The target was a bacterial DUF4242 domain-containing protein, possibly a single domain of it: MARVIVERAFDQPASFADIQAREDQFAWCLEQHRVKFIRSYFSKDRRRMICEYEAPDAETVREVQRTASMPFERIWTAEAFEWE

The starting binder was a nanobody, numbered here sequentially along its chain rather than by an antibody scheme: EVQLVESGGGLVQPGGSLRLSCAASGRTFGIVNVGWFRQAPGKGRELVASIVVSTDITYYPDSVEGRFTISRDNAKRMVYLQMNSLRAEDTAVYYCAAARRDAYGQYEFYWGQGTQVTVSS

In silico complex, binder last:
């Protein structure tokens, strides 16, 4: 399992509730591919979003995002660091 | 914890109908998607219907579109699958499943034990 980052951009300001409902529509796709949502950061102008997942790899996340028709600009594998 | 219990399976002739029921109990607050899956012998588990709780948007794969209908009764904590125009290839174990979001927005997935549907002459 790896930490995977999805960068999203929206042409118009987006609603977090609508994005959640879209992800809920594809919850089974996430489960079947072992893609686990961790958290999101949503810009104040509602045009950019960063989503964190745990998943087998970035390609698996990319496949799920395309199946769900979720917009993304870049998807990459990350290592998480937290200070103590 | 969410518990899911299916019922309504059985033997039916081709062209016939069955209605499956799924009773949900436990911590059902936060369920956001309910689905029906099937698994035939030697095959993978296949989603055949789902419904998003907040919007009532449904999904069906082409193999069952127009023949199967998912519905729910929130007051009774029930989800149904109406199966019409049944075919031999619909023979499978059918599972009710629920996706629940916890307090942090993470999904938890729950599965029933399954109910057998057999379509045969």
């Amino acid at each position: 399992m790896a930490r995977v980052i999805v960068e999203r951009a929206f042409d118009q300001p987006a609603s977090f509730a609508d994005i959640q409902a879209r992800e809920d529509q594809f919850a089974w796709c996430l489960e079947q591919h072992r893609v686990k949502f961790i958290r999101s950061y949503f810009s104040k102008d509602r045009r950019r979003m960063i989503c964190e997942y745990e998943a087998p790899d970035a390609e698996t996340v990319r496949e799920v995002q395309r199946t769900a028709s979720m917009p993304f600009e870049r998807i990459w594998t990350a290592e998480a660091f937290e200070w103590e | 914890e969410v518990q899911l219990v299916e019922s309504g399976g059985g033997l039916v002739q081709p062209g016939g109908s069955l209605r499956l029921s799924c009773a949900a109990s436990g911590r059902t607050f936060g369920i956001v998607n309910v689905g029906w899956f099937r698994q035939a012998p030697g095959k993978g588990r296949e989603l055949v219907a789902s419904i998003v709780v907040s919007t009532d948007i449904t999904y069906y794969p082409d193999s069952v579109e127009g023949r199967f209908t998912i519905s729910r009764d929130n007051a009774k904590r029930m989800v149904y699958l109406q199966m019409n125009s049944l075919r031999a290839e619909d023979t499978a174990v059918y599972y009710c499943a629920a996706a629940r979001r916890d307090a942090y927005g993470q999904y938890e997935f729950y599965w029933g034990q399954g109910t057998q549907v057999t379509v045969s002459s």

The site on the target comprised a helical surface (F16, Q20, E23, D24, Q25, A27, W28, L30, E31, Q32) and a neighbouring strand (K36 to R39). At the start, binder N33, F37, L47, A97, A99, F109 and W111 surrounded target W28, while binder R101 and Y107 engaged the acidic pair E23 and D24. All structures and binding outcomes here were computed, not measured. Each mutant was compared with the parent sequence, meaning the best design up to that point.

## Mutant 1

G to S at position 35 and Q to I at position 106 were examined together. Predicted binding was essentially unaffected. In CDR3, I106 packed against target F37 and I38, which glutamine had only brushed, while S35 remained marginal to target W28. Binder N33 lost its contacts with W28, perhaps offsetting the new packing. The parent was kept.

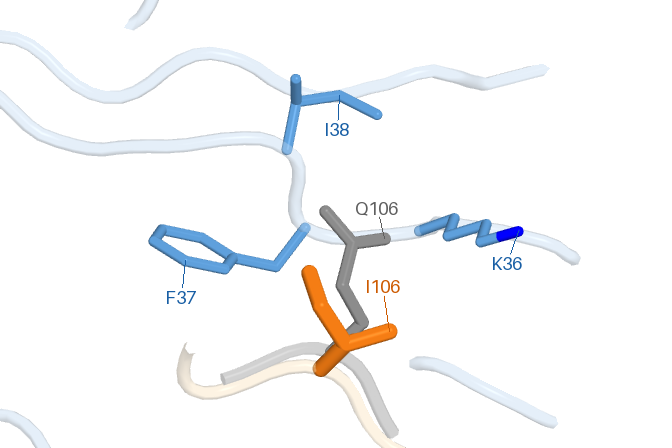
Q to I at position 106 beside target K36, F37 and I38, with the old side chain gray, the new one orange and target residues blue. Each close-up shows one of several predicted models, with close polar atoms joined by dashes; a bond that most other predictions lack is treated as absent in the text.

## Mutant 2

The effect of T to W at position 55, A to G at 99, G to N at 105 and F to Y at 109 was predicted to be much weaker binding. W55 reached target A21, N105 met target F37, and Y109 kept the phenylalanine's partners. However, G99 had no methyl group to offer target W28, and binder N33 and A97 also left that ring, a plausible source of the loss.

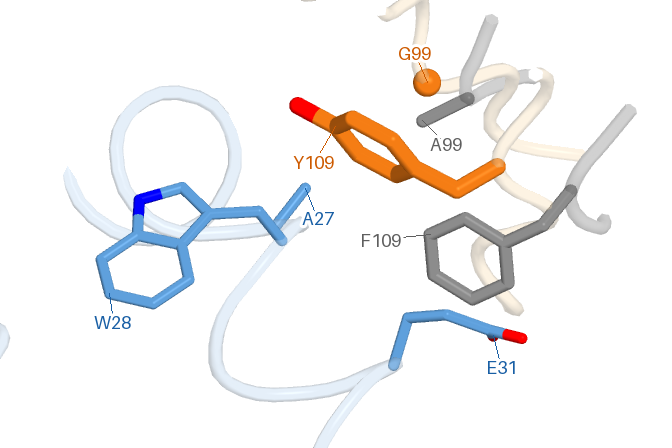
F to Y at position 109 and A to G at 99, with target A27, W28 and E31.

## Mutant 3

With S to T at position 54 and I to F at 57, predicted binding stayed about level, and the parent was retained. In CDR2, F57 lay against target Q25 as isoleucine had, and T54 gave up only a faint contact with target A21. This edge of the interface apparently tolerated a larger hydrophobic group without rewarding it.

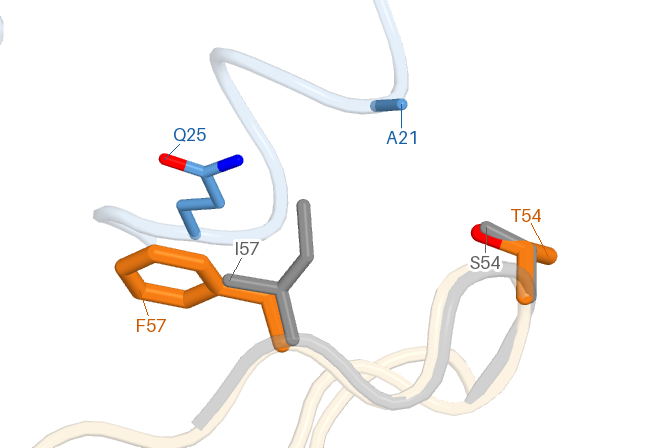
I to F at position 57 and S to T at 54, with target A21 and Q25.

## Mutant 4

On this prediction, V to R at position 32 and A to M at 97 weakened binding. In CDR1, R32 added a salt bridge to valine's packing on target D24, and M97 still touched target W28. Yet binder N33 lost its hydrogen bond and packing with W28, possibly because the longer methionine disturbed the ring's surroundings.

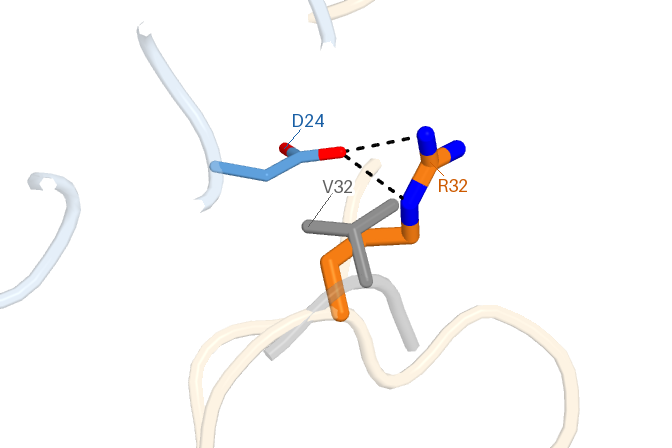
V to R at position 32, with target D24.

## Mutant 5

For R to M at position 101 and F to V at 109, predicted affinity sank below the parent's. Uncharged methionine could not replace the arginine's salt bridges to target E23 and D24. The smaller V109 kept target W28 and E31 but no longer reached A27. Either loss could have mattered.

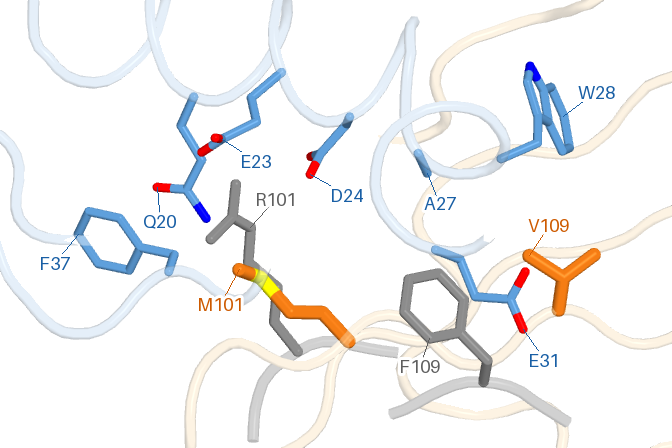
F to V at position 109 and R to M at 101, with target Q20, E23, D24, A27, W28, E31 and F37.

## Mutant 6

This mutant combined G to F at position 35, G to W at 105, Q to T at 106 and Y to L at 107. Predicted binding was greatly diminished. F35 pressed on target W28 and W105 on target Q20, while T106 only grazed target K36. L107 lacked the tyrosine's hydrogen bonds to target E23 and D24, and binder N33 lost its own to D24 and W28. The individual effects could not be separated.

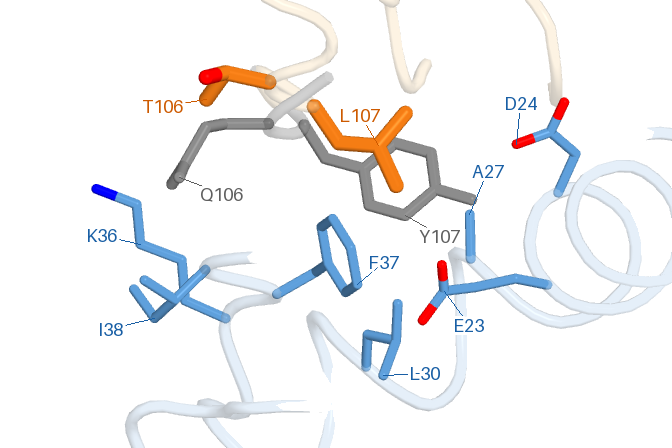
Y to L at position 107 and Q to T at 106, with target E23, D24, A27, L30, K36, F37 and I38.

## Mutant 7

The effect of V to R at position 34, S to P at 50, A to V at 98 and G to S at 105 was computed to be far weaker binding. The first three positions stayed peripheral to target W28, S105 gained packing on target F37, and binder R101 lost its salt bridge to E23. These modest changes hardly explained the drop; arginine or proline may have strained the nanobody's own strands.

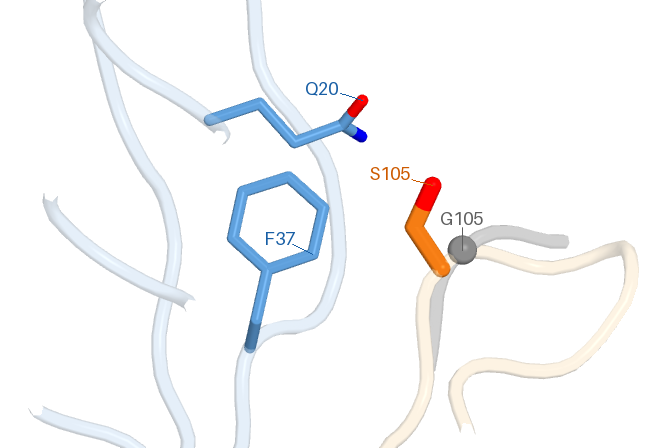
G to S at position 105, with target Q20 and F37.

## Mutant 8

With V to Y at position 52, S to V at 54, A to D at 97 and A to V at 99, predicted binding deteriorated sharply. No reliable bound arrangement emerged, so the new contacts were unknown. In the parent, V52 had rested on target D24 and Q25, and both alanines on W28. Burying aspartate's charge beside that ring would be expected to be costly.

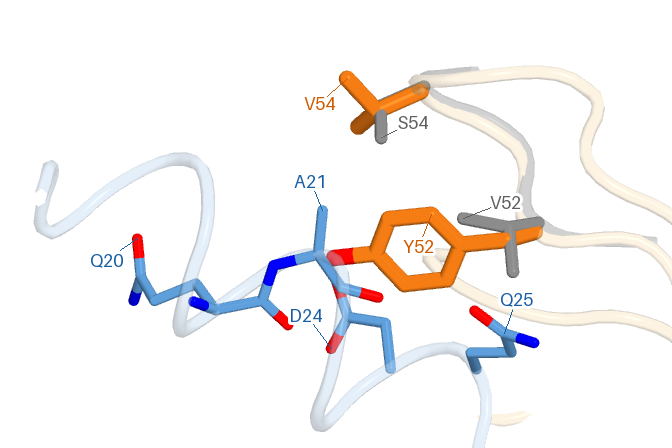
V to Y at position 52 and S to V at 54, laid onto the parent's pose, with target Q20, A21, D24 and Q25.

## Mutant 9

On this prediction, S to T at position 50 and Q to F at 106 made binding weaker. T50 moved into contact with target W28, but binder L47 lost its own contact there, and R101 its salt bridge to E23. Despite its size, F106 only skimmed target F37 and I38, suggesting that hydrophobicity alone did not secure this strand.

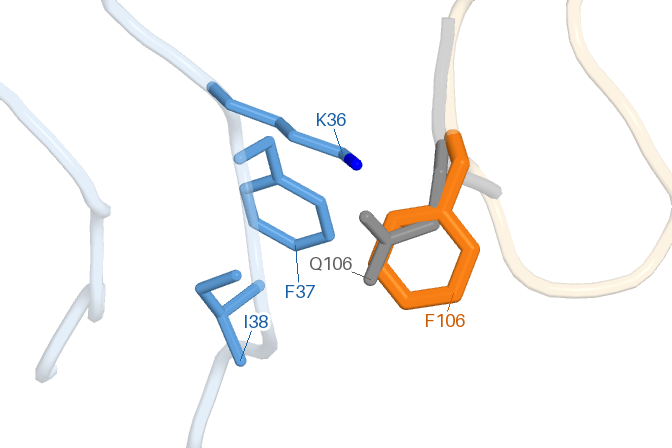
Q to F at position 106, with target K36, F37 and I38.

## Mutant 10

For N to S at position 33 and A to F at 98, modelled affinity fell below the parent's. Serine kept the hydrogen bond to target W28 but lost the packing on it and the bond to the D24 backbone, perhaps being too short to serve both. F98, like alanine, made little contact with W28.

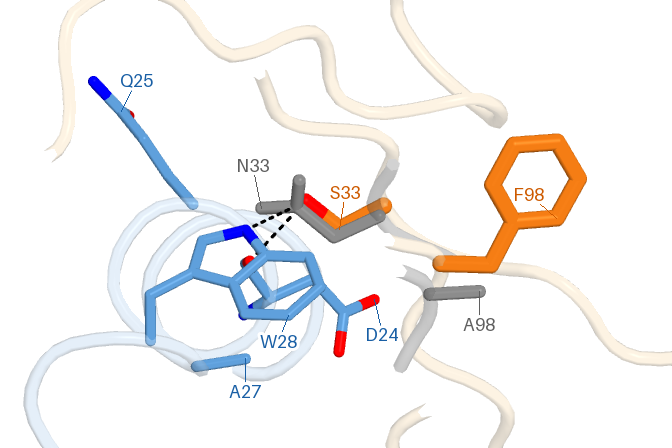
N to S at position 33 and A to F at 98, with target D24, Q25, A27 and W28.

## Mutant 11

N to Y at position 33, S to R at 50, G to E at 105 and Y to L at 107 were examined together. Predicted binding was severely diminished, and the binder could not be placed with confidence. The mutations removed both side chains that had hydrogen-bonded to target D24 and put bulky groups near W28, either of which might have contributed.

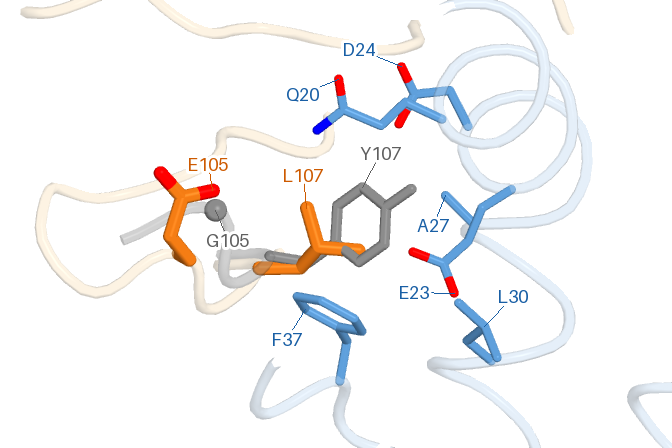
Y to L at position 107 and G to E at 105, laid onto the parent's pose, with target Q20, E23, D24, A27, L30 and F37.

## Mutant 12

The effect of V to L at position 32, G to F at 35, A to G at 99 and G to E at 105 was predicted to be much weaker binding. The binder shifted: L32 left target D24, G99 left W28, and N33 lost both. E105 only brushed target F16, Q20 and F37. As in mutant 6, F35 contacted W28, and may have displaced it from its usual partners.

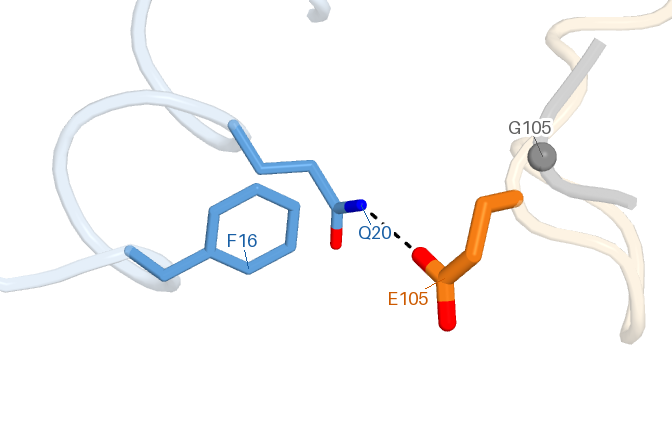
G to E at position 105, with target F16 and Q20.

## Mutant 13

With I to L at position 57 and A to V at 97, predicted binding deteriorated. L57 preserved the packing on target Q25, but V97, although larger than alanine, lost steady contact with target W28. Binder R101 and Y107 also gave up polar contacts with E23, suggesting a small rearrangement of CDR3.

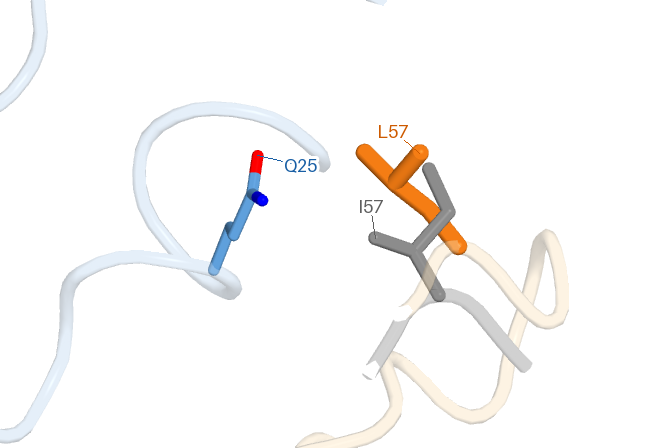
I to L at position 57, with target Q25.

## Mutant 14

On this prediction, Q to R at position 106 and Y to L at 107 made binding stronger. Where glutamine had scarcely engaged the strand, R106 packed on target F37 and hydrogen-bonded to the I38 backbone, despite the like charge of target R39 nearby. L107 gave up the tyrosine's hydrogen bonds and packed only on A27. The new hold on the strand plausibly outweighed that loss, and this mutant became the parent.

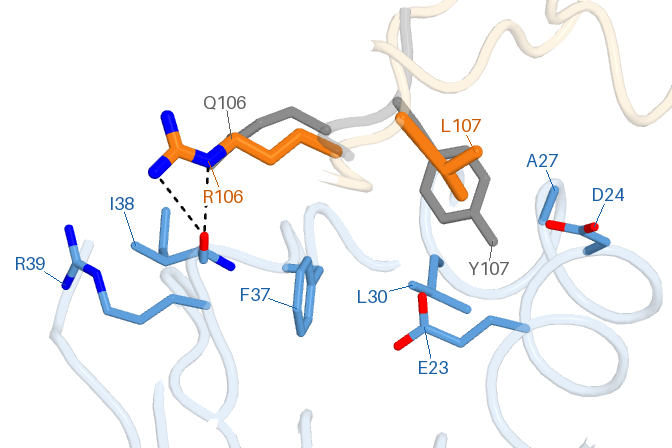
Y to L at position 107 and Q to R at 106, with target E23, D24, A27, L30, F37, I38 and R39.

## Mutant 15

For V to N at position 34 and F to Y at 109, predicted affinity rose above the parent's. Y109 kept the ring's packing on target A27, W28 and E31 and added a hydrogen bond to the A27 backbone. N34 remained peripheral, while framework R45 gained a salt bridge to E31. Tyrosine had not made that hydrogen bond in mutant 2, so its value seemed to depend on context. Both mutations were carried forward.

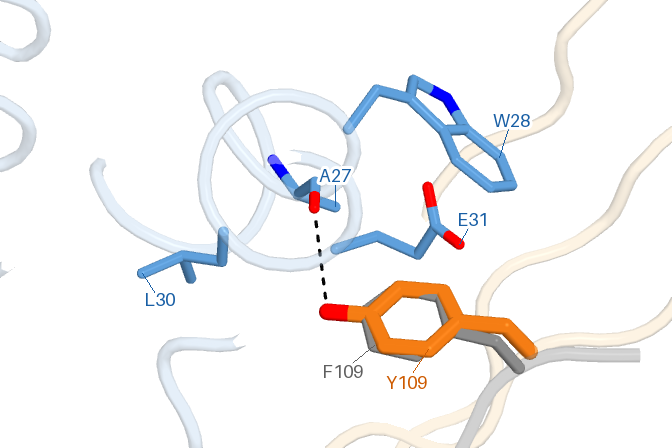
F to Y at position 109, with target A27, W28, L30 and E31.

## Mutant 16

This mutant carried G to L at position 35, R to H at 101, L to I at 107 and Y to V at 109. Predicted binding was greatly diminished, with no dependable model of the complex. Histidine, shorter and mostly uncharged, was unlikely to sustain the salt bridges to target E23 and D24, and valine could not supply the tyrosine's bond to A27.

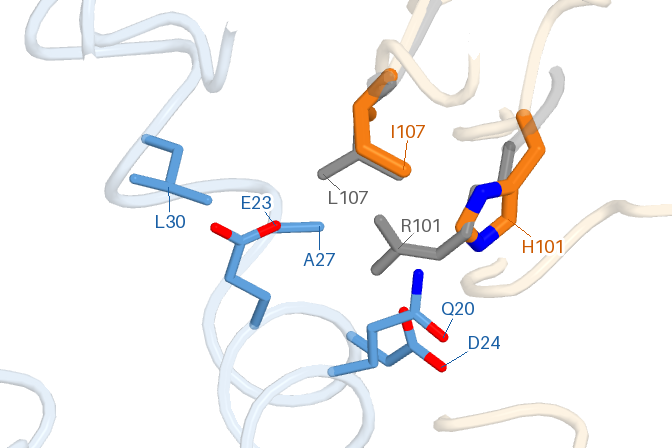
R to H at position 101 and L to I at 107, laid onto the parent's pose, with target Q20, E23, D24, A27 and L30.

## Mutant 17

The effect of N to I at position 33 and G to D at 105 was computed to be far weaker binding. I33 packed on target Q25 and W28, but its hydrocarbon side chain could not reproduce asparagine's hydrogen bonds, and binder A99 slipped off W28. D105 bonded to target Q20 and packed on F37, though its charge may have been unwelcome near the target's acidic helix.

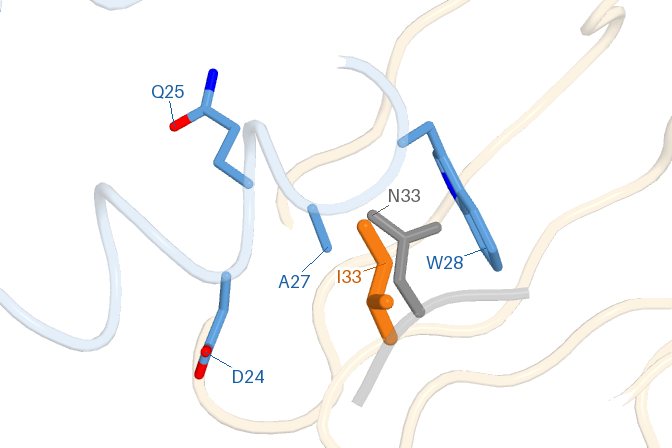
N to I at position 33, with target D24, Q25, A27 and W28.

## Mutant 18

With G to S at position 30, V to T at 52, G to H at 105 and E to D at 108, predicted binding improved. H105 packed on target F16 and F37 and hydrogen-bonded to Q20, suiting a patch both aromatic and polar. D108 formed a salt bridge with target K36 that glutamate had not, and the L107 backbone also bonded to K36. T52 kept Q25, while S30 made no lasting contact. The CDR3 changes offered the likeliest explanation, and all four mutations entered the parent.

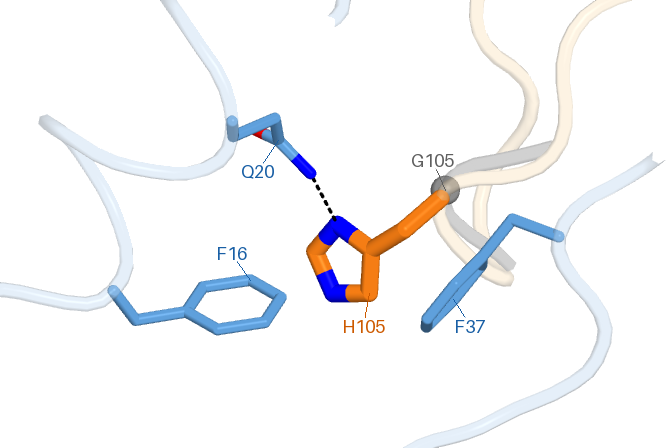
G to H at position 105, with target F16, Q20 and F37.

## Mutant 19

On this prediction, I to N at position 57 and A to Y at 97 weakened binding. N57 lost isoleucine's packing on target Q25. Y97 made less contact with target W28 than alanine had, and binder N33 and A99 lost the ring too, suggesting little room for bulk there.

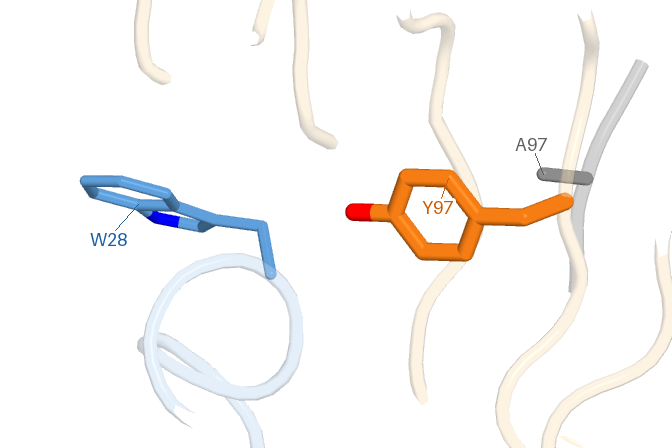
A to Y at position 97, with target W28.

## What the target favors

The best design was mutant 18, which included the mutations of mutants 14 and 15 and was predicted to bind far better than the start: EVQLVESGGGLVQPGGSLRLSCAASGRTFSIVNNGWFRQAPGKGRELVASITVSTDITYYPDSVEGRFTISRDNAKRMVYLQMNSLRAEDTAVYYCAAARRDAYHRLDYYWGQGTQVTVSS

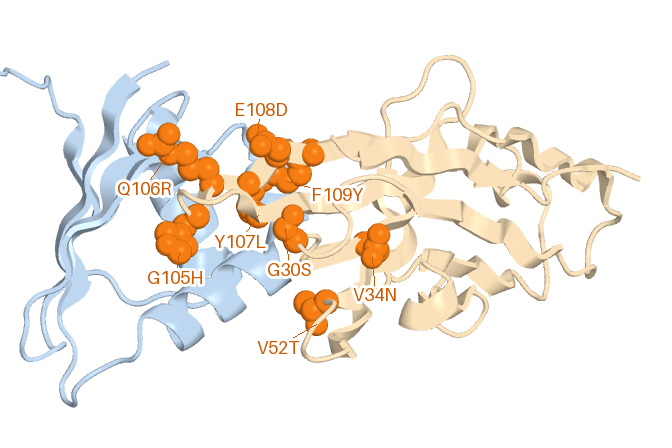
The final complex, with the target pale blue, the binder pale orange and side chains that differ from the start as orange spheres.

Because mutations always came in groups, the preferences at single positions remained inferences. Around target W28, the predictions favored a close-fitting pocket: alanines at binder positions 97 and 99, framework F37 and L47, and a small residue at 35. They favored asparagine at 33, bonding to both W28 and the D24 backbone. Along the helix, they favored arginine at 101 for E23 and D24, tyrosine at 109 for A27, W28 and E31, and a hydrophobic residue at 57 for Q25.

The predicted gains came largely with CDR3 extending its hold toward the target's strand: histidine at 105 against F16, Q20 and F37, arginine at 106 reaching the I38 backbone, and aspartate at 108 pairing with K36. Leucine sufficed at 107 in that setting. The predictions argued against bulk at 35, acidic residues at 105, a small aliphatic residue at 109, and replacing N33, A97, A99 or R101.